The target was a calcineurin-like phosphoesterase domain-containing protein from a Chloroflexota bacterium.

Target sequence: MHKTLVVGDIHGCYAEFQDLLDRAALGAGDRIVAVGDIVDRGPESPRVLEFFRERPNAATIMGNHERKHVRAFRGAIPPAPSQVIARAQIGDIDYPGAVEWMAGLPRALDLPDALIVHGFWEPGVALEDQRDVVLIGTMTGETYIEDNYPRPWWANYDGDKPLIVGHHNYTKTDAPLIYADRVYGIDTGCVYGGALTGLILPDFRIVSVPSRGDHWAALKAQSIRSGLIDPE

Starting nanobody, numbered sequentially along the chain: QVQLQESGGGLVQAGGSLRLSCAASAAIFSTSNMGWYRQAPGKERAAAAAAGPGGSTYAADSVKGRFTISRDNAKNTVYLQMNSLKPEDTAVYYCAASVVGRGFSIYWGQGTQVTVSS

A model of the two together, with the target as the first chain:
């Protein structure tokens, strides 16, 4: 049967994403699924966005960074520096359409072999009743889970399928979190100089590529110098 | 079974034009990214062009400026306008549609042959 590559937080790291696709050696019938946070902080958010918007074999769920773009564009919050930079990369003509596309992203993907969620999971709650702030991994959702359930949150996962998440680099290394074949945390800090990690389903085979550098540090410094954002 | 119906392929001289069509059911069309893949002899199937339901479009570098994709929401159809055709564009062209919601489903057409003679 066809394979599915599940990709950790890409954060505009288009070059590393292409390296990972090359390493995964996918065929045309195979699927690519991102865990959200495909934009912000990295050098090429528009190219990553274009990839997921346009290809029938590629999909992503909403991460907290996509949600921030939607909320900032709609006036609910001020944009953070990473959203200001990504908006400038996308450009004024294309940005409203990009935000509308991000607003339509699913909060989870229920695949045959795994459940894909960006942030967290509330135990004892069915997928359809999960809070968006929990699934997406907002600060409010994270605080809610940490205040109401034993730590670490992934030990409480009670679903019927393995859960794959992004959002945080839980190991603080280039290796993904793997908990009892139940929860896979595949954010390995690519945009900060770590690695980009993928998980090939149905075998749950780990593939990864090294990051090409601390992209966020470089992009932030450049954006301060150009006057696009203010210094810390 | 959901079917995508490609049409418009055929034989054309280098420098010529063709227009491919892919019709889908209303349920598939309204929620899907629609695209064209091509498979040249002895090669892997590769993405050529795609259009999302919101009107965004993509074309691979090898066909940029020559191929234009469009959607007709009233007819539930996507079109691939292929201009300035080259012999290396010779391939079977497949329509694909994806539906992303709770799950992730991909539907493929049977393919239509495009042959570009020198």
């Amino acid at each position: 049967m066809h394979k599915t590559l599940v990709v950790g937080d890409i954060h505009g790291c288009y070059a590393e994403f292409q390296d990972l696709l090359d390493r995964a050696a996918l065929g045309a019938g195979d699927r690519i699924v991102a865990v959200g946070d495909i934009v912000d902080r990295g050098p090429e958010s528009p190219r990553v966005l274009e990839f997921f918007r346009e290809r029938p074999n590629a999909a992503t769920i909403m991460g907290n960074h996509e949600r921030k773009h939607v909320r900032a564009f709609r006036g609910a919050i001020p944009p953070a520096p990473s959203q200001v930079i990504a908006r400038a990369q996308i450009g004024d003509i294309d940005y409203p359409g990009a935000v509308e596309w991000m607003a339509g992203l699913p909060r989870a993907l229920d695949l045959p072999d795994a459940l894909i969620v960006h942030g967290f999971w509330e135990p004892g709650v069915a997928l359809e009743d999960q809070r968006d702030v929990v699934l997406i991994g907002t600060m409010t959702g994270e605080t809610y889970i940490e205040d109401n359930y034993p730590r670490p949150w992934w030990a409480n996962y009670d679903g019927d399928k393995p859960l794959i998440v992004g959002h945080h680099n839980y190991t603080k290394t280039d290796a993904p979190l793997i908990y009892a074949d139940r929860v896979y945390g595949i954010d390995t800090g690519c945009v900060y100089g770590g690695a980009l990690t993928g998980l090939i389903l149905p075998d749950f085979r780990i593939v990864s590529v090294p990051s090409r550098g601390d992209h966020w540090a470089a992009l932030k410094a450049q954006s301060i110098r150009s006057g696009l954002i203010d210094p810390e | 079974q959901v079917q995508l119906q490609e049409s418009g392929g055929g034989l054309v001289q280098a420098g010529g034009s063709l227009r491919l069509s892919c019709a889908a059911s209303a349920a598939i069309f309204s929620t899907s990214n629609m695209g064209w893949y091509r498979q040249a002899p002895g090669k892997e199937r590769a993405a050529a062009a795609a259009a999302g339901p919101g009107g965004s479009t993509y074309a691979a570098d090898s066909v940029k400026g020559r191929f234009t994709i469009s959607r007709d929401n009233a007819k539930n159809t996507v079109y691939l306008q292929m201009n300035s055709l080259k012999p290396e564009d010779t391939a079977v062209y497949y329509c694909a549609a994806s539906v992303v919601g709770r799950g992730f489903s991909i539907y493929w057409g049977q393919g239509t042959q495009v042959t570009v003679s020198s």

All structures and binding outcomes described here were computed, and none was tested by experiment.

## Variant 1: Arg102 to Gly

Arg102, in the binder's CDR3, formed a salt bridge and a backbone-to-backbone hydrogen bond with target Asp110. With Gly in its place, the binder was predicted to bind far more weakly than the starting design, which remained the incumbent, or best design so far. No reliable binding pose emerged. Glycine cannot pair with a carboxylate as arginine does, and its flexibility may also have loosened the backbone bond.

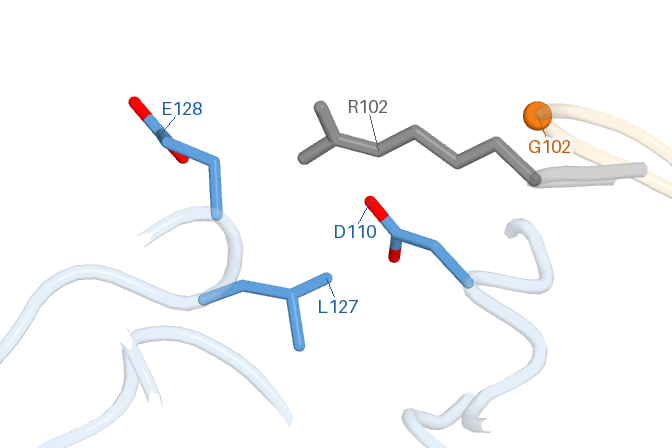
Arg102 to Gly near target Asp110, Leu127 and Glu128, with the old side chain gray, the new one orange and the target blue. Each close-up shows one of several predicted models, with close polar atoms joined by dashes; only those that persist from model to model count as bonds in the text.

## Variant 2: Val100 to Phe

Val100, also in CDR3, lay against target Ala59 and Pro106. The model indicated that Phe here strongly disfavored complex formation, and the substitution was dropped. The variant could not be placed on the target with confidence. A space suited to a compact, branched side chain was probably too small for an aromatic ring.

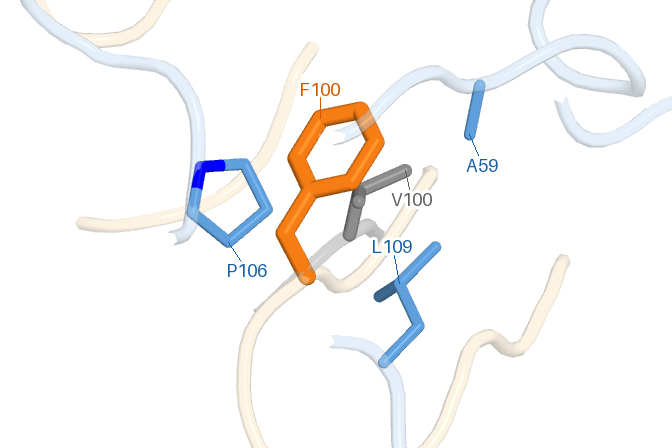
Val100 to Phe beside target Ala59, Pro106 and Leu109.

## Variant 3: Gly35 to Met

Gly35, in CDR1, only grazed target Pro56. Against the target, the Met variant was predicted to perform far worse than the incumbent. Its position in the complex was uncertain. Binder residues Asn33, Tyr37, Ala96 and Ser98 already gathered around Pro56, so methionine may have filled the room that the proline needed.

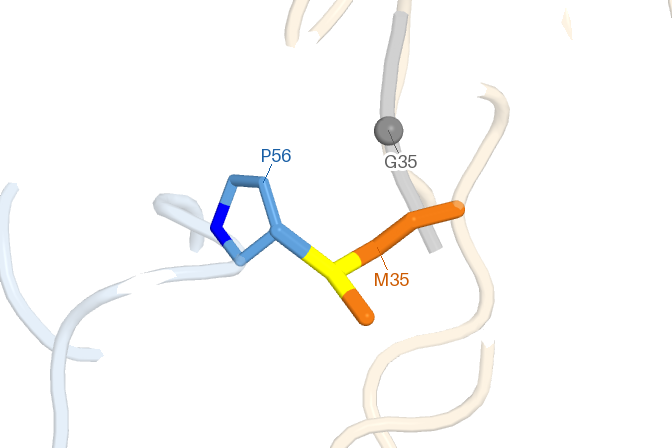
Gly35 to Met near target Pro56.

## Variant 4: Ile106 to Gln

Ile106 of CDR3 rested against target Arg31 and Asn57. The Gln variant was expected to engage the target less strongly than the incumbent did, and it was set aside. No dependable pose was found. Although both target residues are polar, their side chains also contain carbon atoms that a nonpolar group can cover, a role that isoleucine probably filled better than a flexible amide.

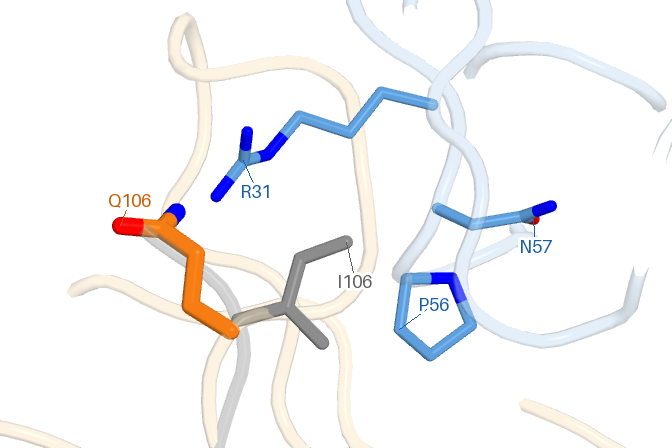
Ile106 to Gln, laid onto the earlier design's pose, with target Arg31, Pro56 and Asn57.

## Variant 5: Ala97 to Trp

Ala97, near the start of CDR3, made only glancing contact with target Pro56. With Trp substituted, the binder was predicted to bind far more strongly, and it became the new incumbent. Trp97 had no persistent contact with the target, so the contacts did not explain the gain. One possibility is that the large ring packed within the nanobody and steadied CDR3 in its binding shape.

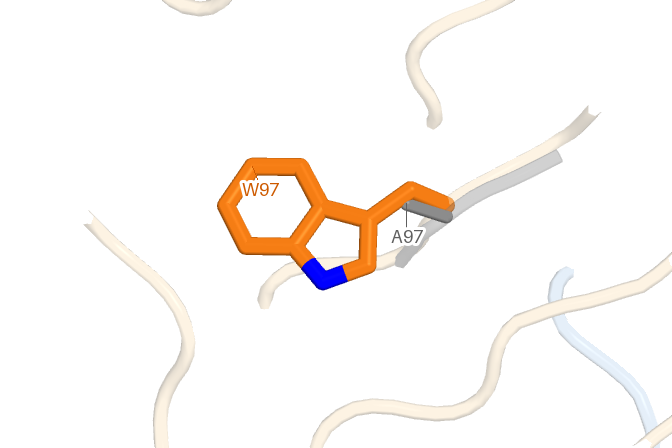
Ala97 to Trp, with no target residue close enough to be drawn.

## Variant 6: Phe104 to Tyr

The ring of CDR3 residue Phe104 nestled among target Arg31, Val33, Asn57, Ala58 and Ala59, while its backbone hydrogen-bonded to Arg31. Substituting Tyr, on the Trp97 background, was predicted to strongly disfavor complex formation, so Phe stayed. The model reached no trustworthy pose. Tyrosine adds only a hydroxyl, which suggested a close-fitting site with no room or hydrogen-bonding partner for that group.

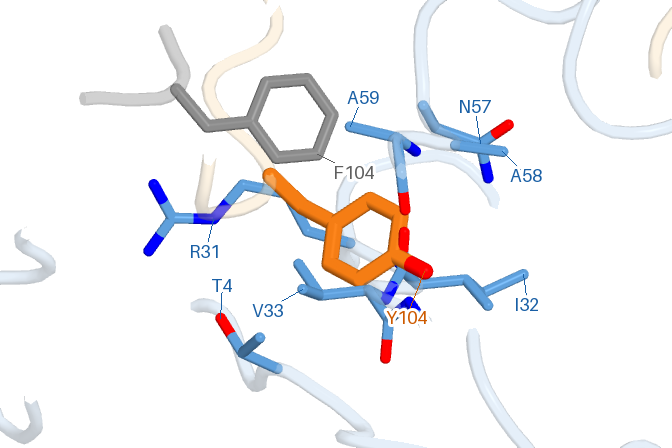
Phe104 to Tyr, laid onto the earlier design's pose, with target residues including Arg31, Val33, Asn57 and Ala59.

## Variant 7: Tyr58 to His

In the incumbent, Tyr58 of CDR2 leaned on target Glu54 and Arg55. The computed performance of the His variant was on par with the incumbent's, and Tyr was retained. His58 merely brushed Glu54 and no longer lay against Arg55. Since this loss cost little, the tyrosine's packing was probably a minor part of the interface.

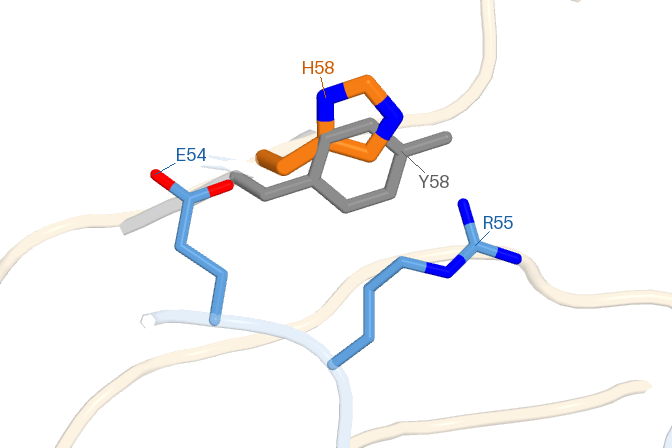
Tyr58 to His beside target Glu54 and Arg55.

## Variant 8: Gly52 to Met

Gly52 of CDR2 lightly touched Arg53 and Glu54 in a target helix. In the model, the Met variant engaged the target far less strongly than the incumbent did and was discarded. It lacked a well-defined pose. A long side chain may have held the loop away from the helix, or disturbed a backbone shape that glycine adopts easily.

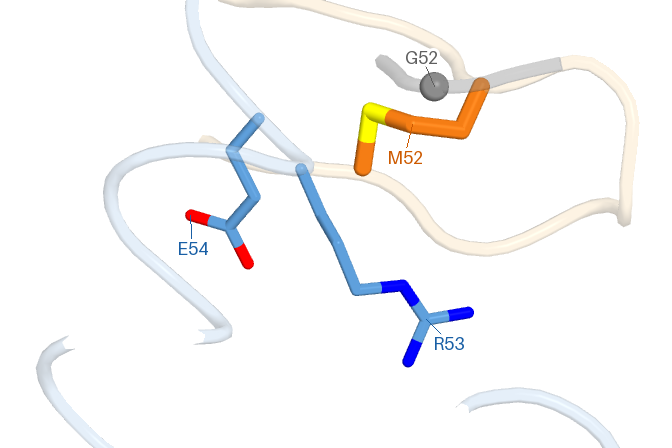
Gly52 to Met near target Arg53 and Glu54.

## Variant 9: Thr57 to Gly

Thr57 of CDR2 hydrogen-bonded to target Glu54 through its backbone. With Gly there, the binder was predicted to bind more strongly, and this design, carrying Trp97 and Gly57, became the incumbent.

Gly57 kept the backbone bond. The backbones of binder Gly52 and Ser56 now also hydrogen-bonded to Glu54, and binder Ala51 gained a backbone-to-backbone bond with it. Binder Ser56 and Tyr58 gave up their packing against that residue. Removing the branched threonine side chain probably let CDR2 settle around the glutamate, exchanging packing for main-chain hydrogen bonds well suited to an acidic group.

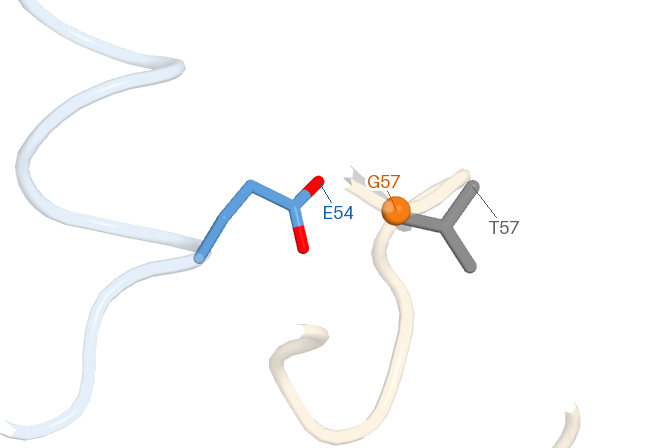
Thr57 to Gly beside target Glu54.

## Variant 10: Ser98 to Tyr

Ser98 of CDR3 sat against target Pro56. The calculation suggested that Tyr here strongly disfavored complex formation, and the incumbent stood. No convincing arrangement of the complex was obtained. Aromatic rings often stack well on proline, but a position already in contact through a small serine probably had no space for one.

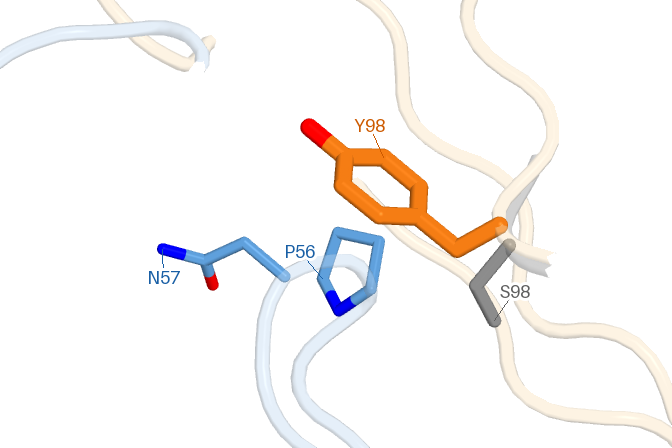
Ser98 to Tyr near target Pro56 and Asn57.

## Variant 11: Phe104 to Leu

Binder Phe104 still held its backbone bond to target Arg31 and its packing against Arg31, Val33 and Asn57 through Ala59. The Leu variant was predicted to perform far worse against the target than the incumbent, and it was not kept. Its pose was unresolved. Leucine is nonpolar but shorter and not flat, so the site appeared to require the right shape as well as hydrophobicity.

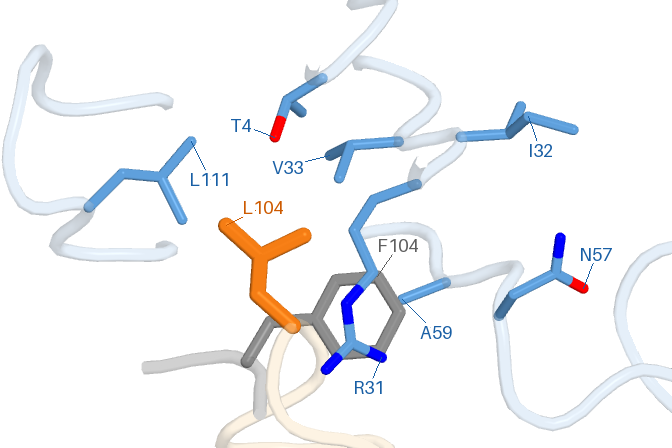
Phe104 to Leu among target residues including Arg31, Val33, Asn57 and Ala59.

## Variant 12: Gly103 to Pro

Gly103, between Arg102 and Phe104 in CDR3, made slight contact with target Leu109 and Asp110. The Pro variant was expected to engage the target far less strongly than the incumbent did, so Gly remained. The model could not settle on a binding mode. Proline restricts the backbone and lacks an amide hydrogen, and it may have pulled both neighbors away from their target partners.

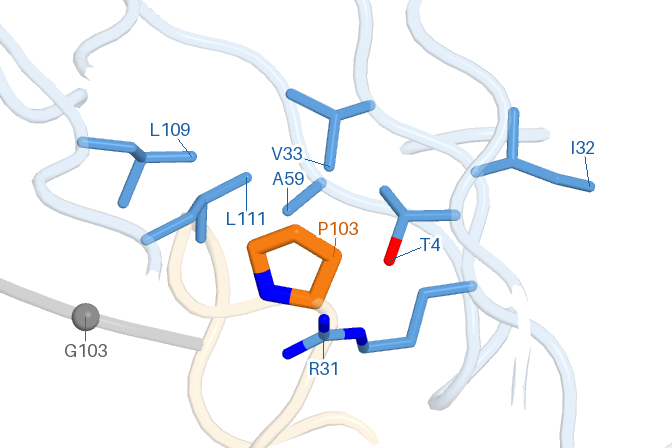
Gly103 to Pro, laid onto the earlier design's pose, with target residues including Arg31, Val33, Leu109 and Leu111.

## Variant 13: Phe104 to Met

Met was next substituted for binder Phe104, whose ring lay among target Arg31, Val33, Asn57, Ala58 and Ala59. This binder was predicted to bind far more weakly than the incumbent and was rejected. Again no secure pose resulted. Methionine can adapt to many nonpolar cavities but offers no rigid, flat face. Together with the Tyr and Leu results, this suggested a site closely matched to an unsubstituted phenyl ring.

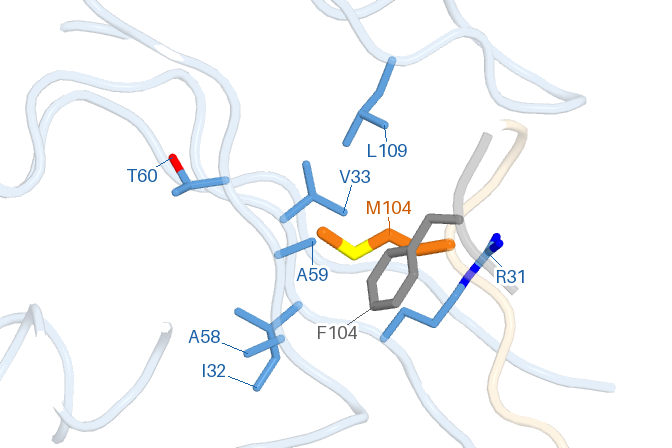
Phe104 to Met, laid onto the earlier design's pose, with target residues including Arg31, Val33, Ala58 and Ala59.

## Variant 14: Gly52 to Gln

In the incumbent, the backbone of CDR2 residue Gly52 hydrogen-bonded to target Glu54. Substituting Gln was predicted to strongly disfavor complex formation, and Gly was kept.

Gln52 pressed against target Arg53 and Glu54, and binder Tyr58 gained a hydrogen bond to target Arg55. However, the backbone bonds from binder positions 51, 52 and 56 to Glu54 disappeared, as did the one from binder Phe104 to target Arg31. The new contacts apparently did not make up for these losses. Because nonpolar Met and polar Gln both fared poorly, the likely problem was bulk or lost backbone freedom, whatever the polarity.

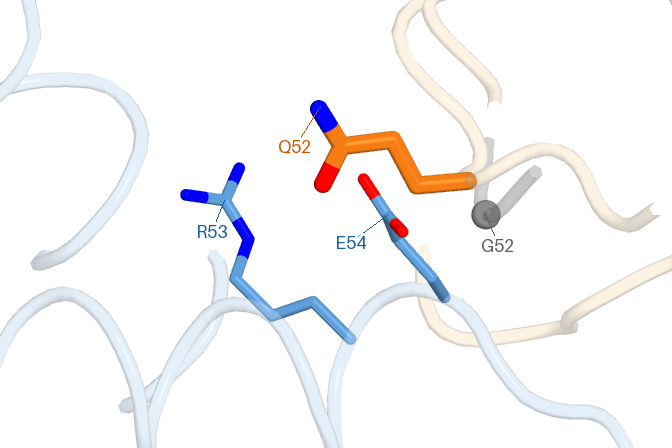
Gly52 to Gln beside target Arg53 and Glu54.

## Variant 15: Gly54 to Ala

Binder Gly54, in CDR2, just reached target Arg53. The Ala variant was predicted to perform about as well against the target as the incumbent, which was therefore retained. Ala54 made no consistent target contact. This position probably lay at the margin of the interface, where an added methyl group mattered little.

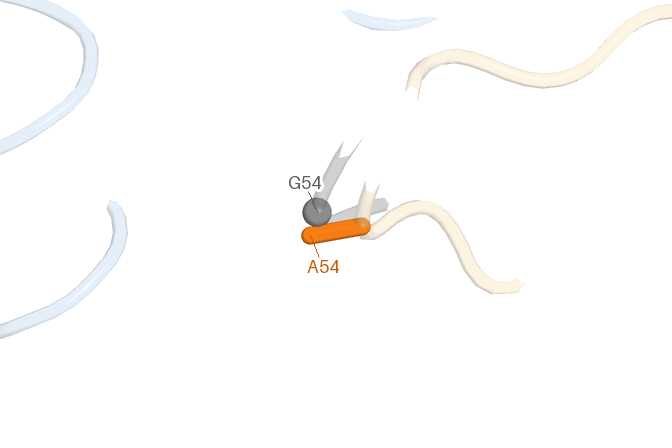
Gly54 to Ala, with no target residue close enough to be drawn.

## The resulting design

The best design overall combined Ala97 to Trp with Thr57 to Gly. It was predicted to bind far better than the starting nanobody, through a confidently modeled interface.

Final sequence: QVQLQESGGGLVQAGGSLRLSCAASAAIFSTSNMGWYRQAPGKERAAAAAAGPGGSGYAADSVKGRFTISRDNAKNTVYLQMNSLKPEDTAVYYCAWSVVGRGFSIYWGQGTQVTVSS

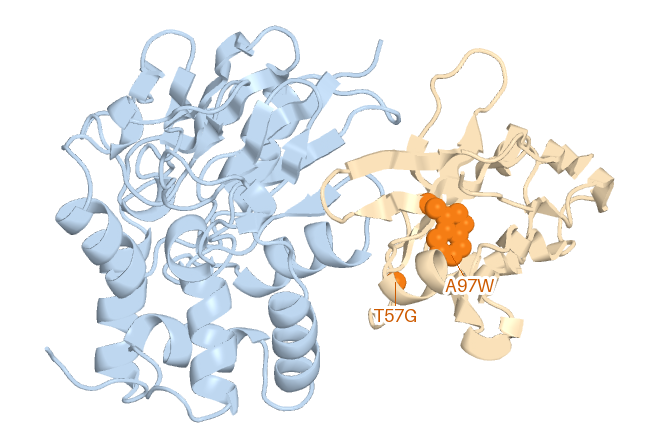
The whole final complex, with the target pale blue, the binder pale orange and the side chains that differ from the start shown as orange spheres.

## What the predictions favored

The predictions favored a CDR3 fitted closely to the target's strands. Binder position 104 needed Phe against target Arg31, Val33 and Asn57 through Ala59, with Tyr, Leu and Met all disfavored. Around it, the preferred residues were a positively charged Arg102 for target Asp110, a flexible Gly103, a compact Val100 against target Ala59, and a nonpolar Ile106 against target Arg31 and Asn57. Trp was favored over Ala at binder position 97, perhaps as internal support.

At target Pro56, the models favored small residues at binder positions 35 and 98, alongside the untested contacts of binder Asn33 and Tyr37. At target Glu54, they favored CDR2 backbone hydrogen bonds, with Gly at binder positions 52 and 57. Binder positions 54 and 58 tolerated the modest changes tried.

The changes to avoid were added bulk at binder positions 35, 52, 98 and 100, proline at 103, a polar amide at 106, and loss of the arginine at 102 or the phenylalanine at 104. A glycine that scarcely touched this target was often a poor place to add a large side chain.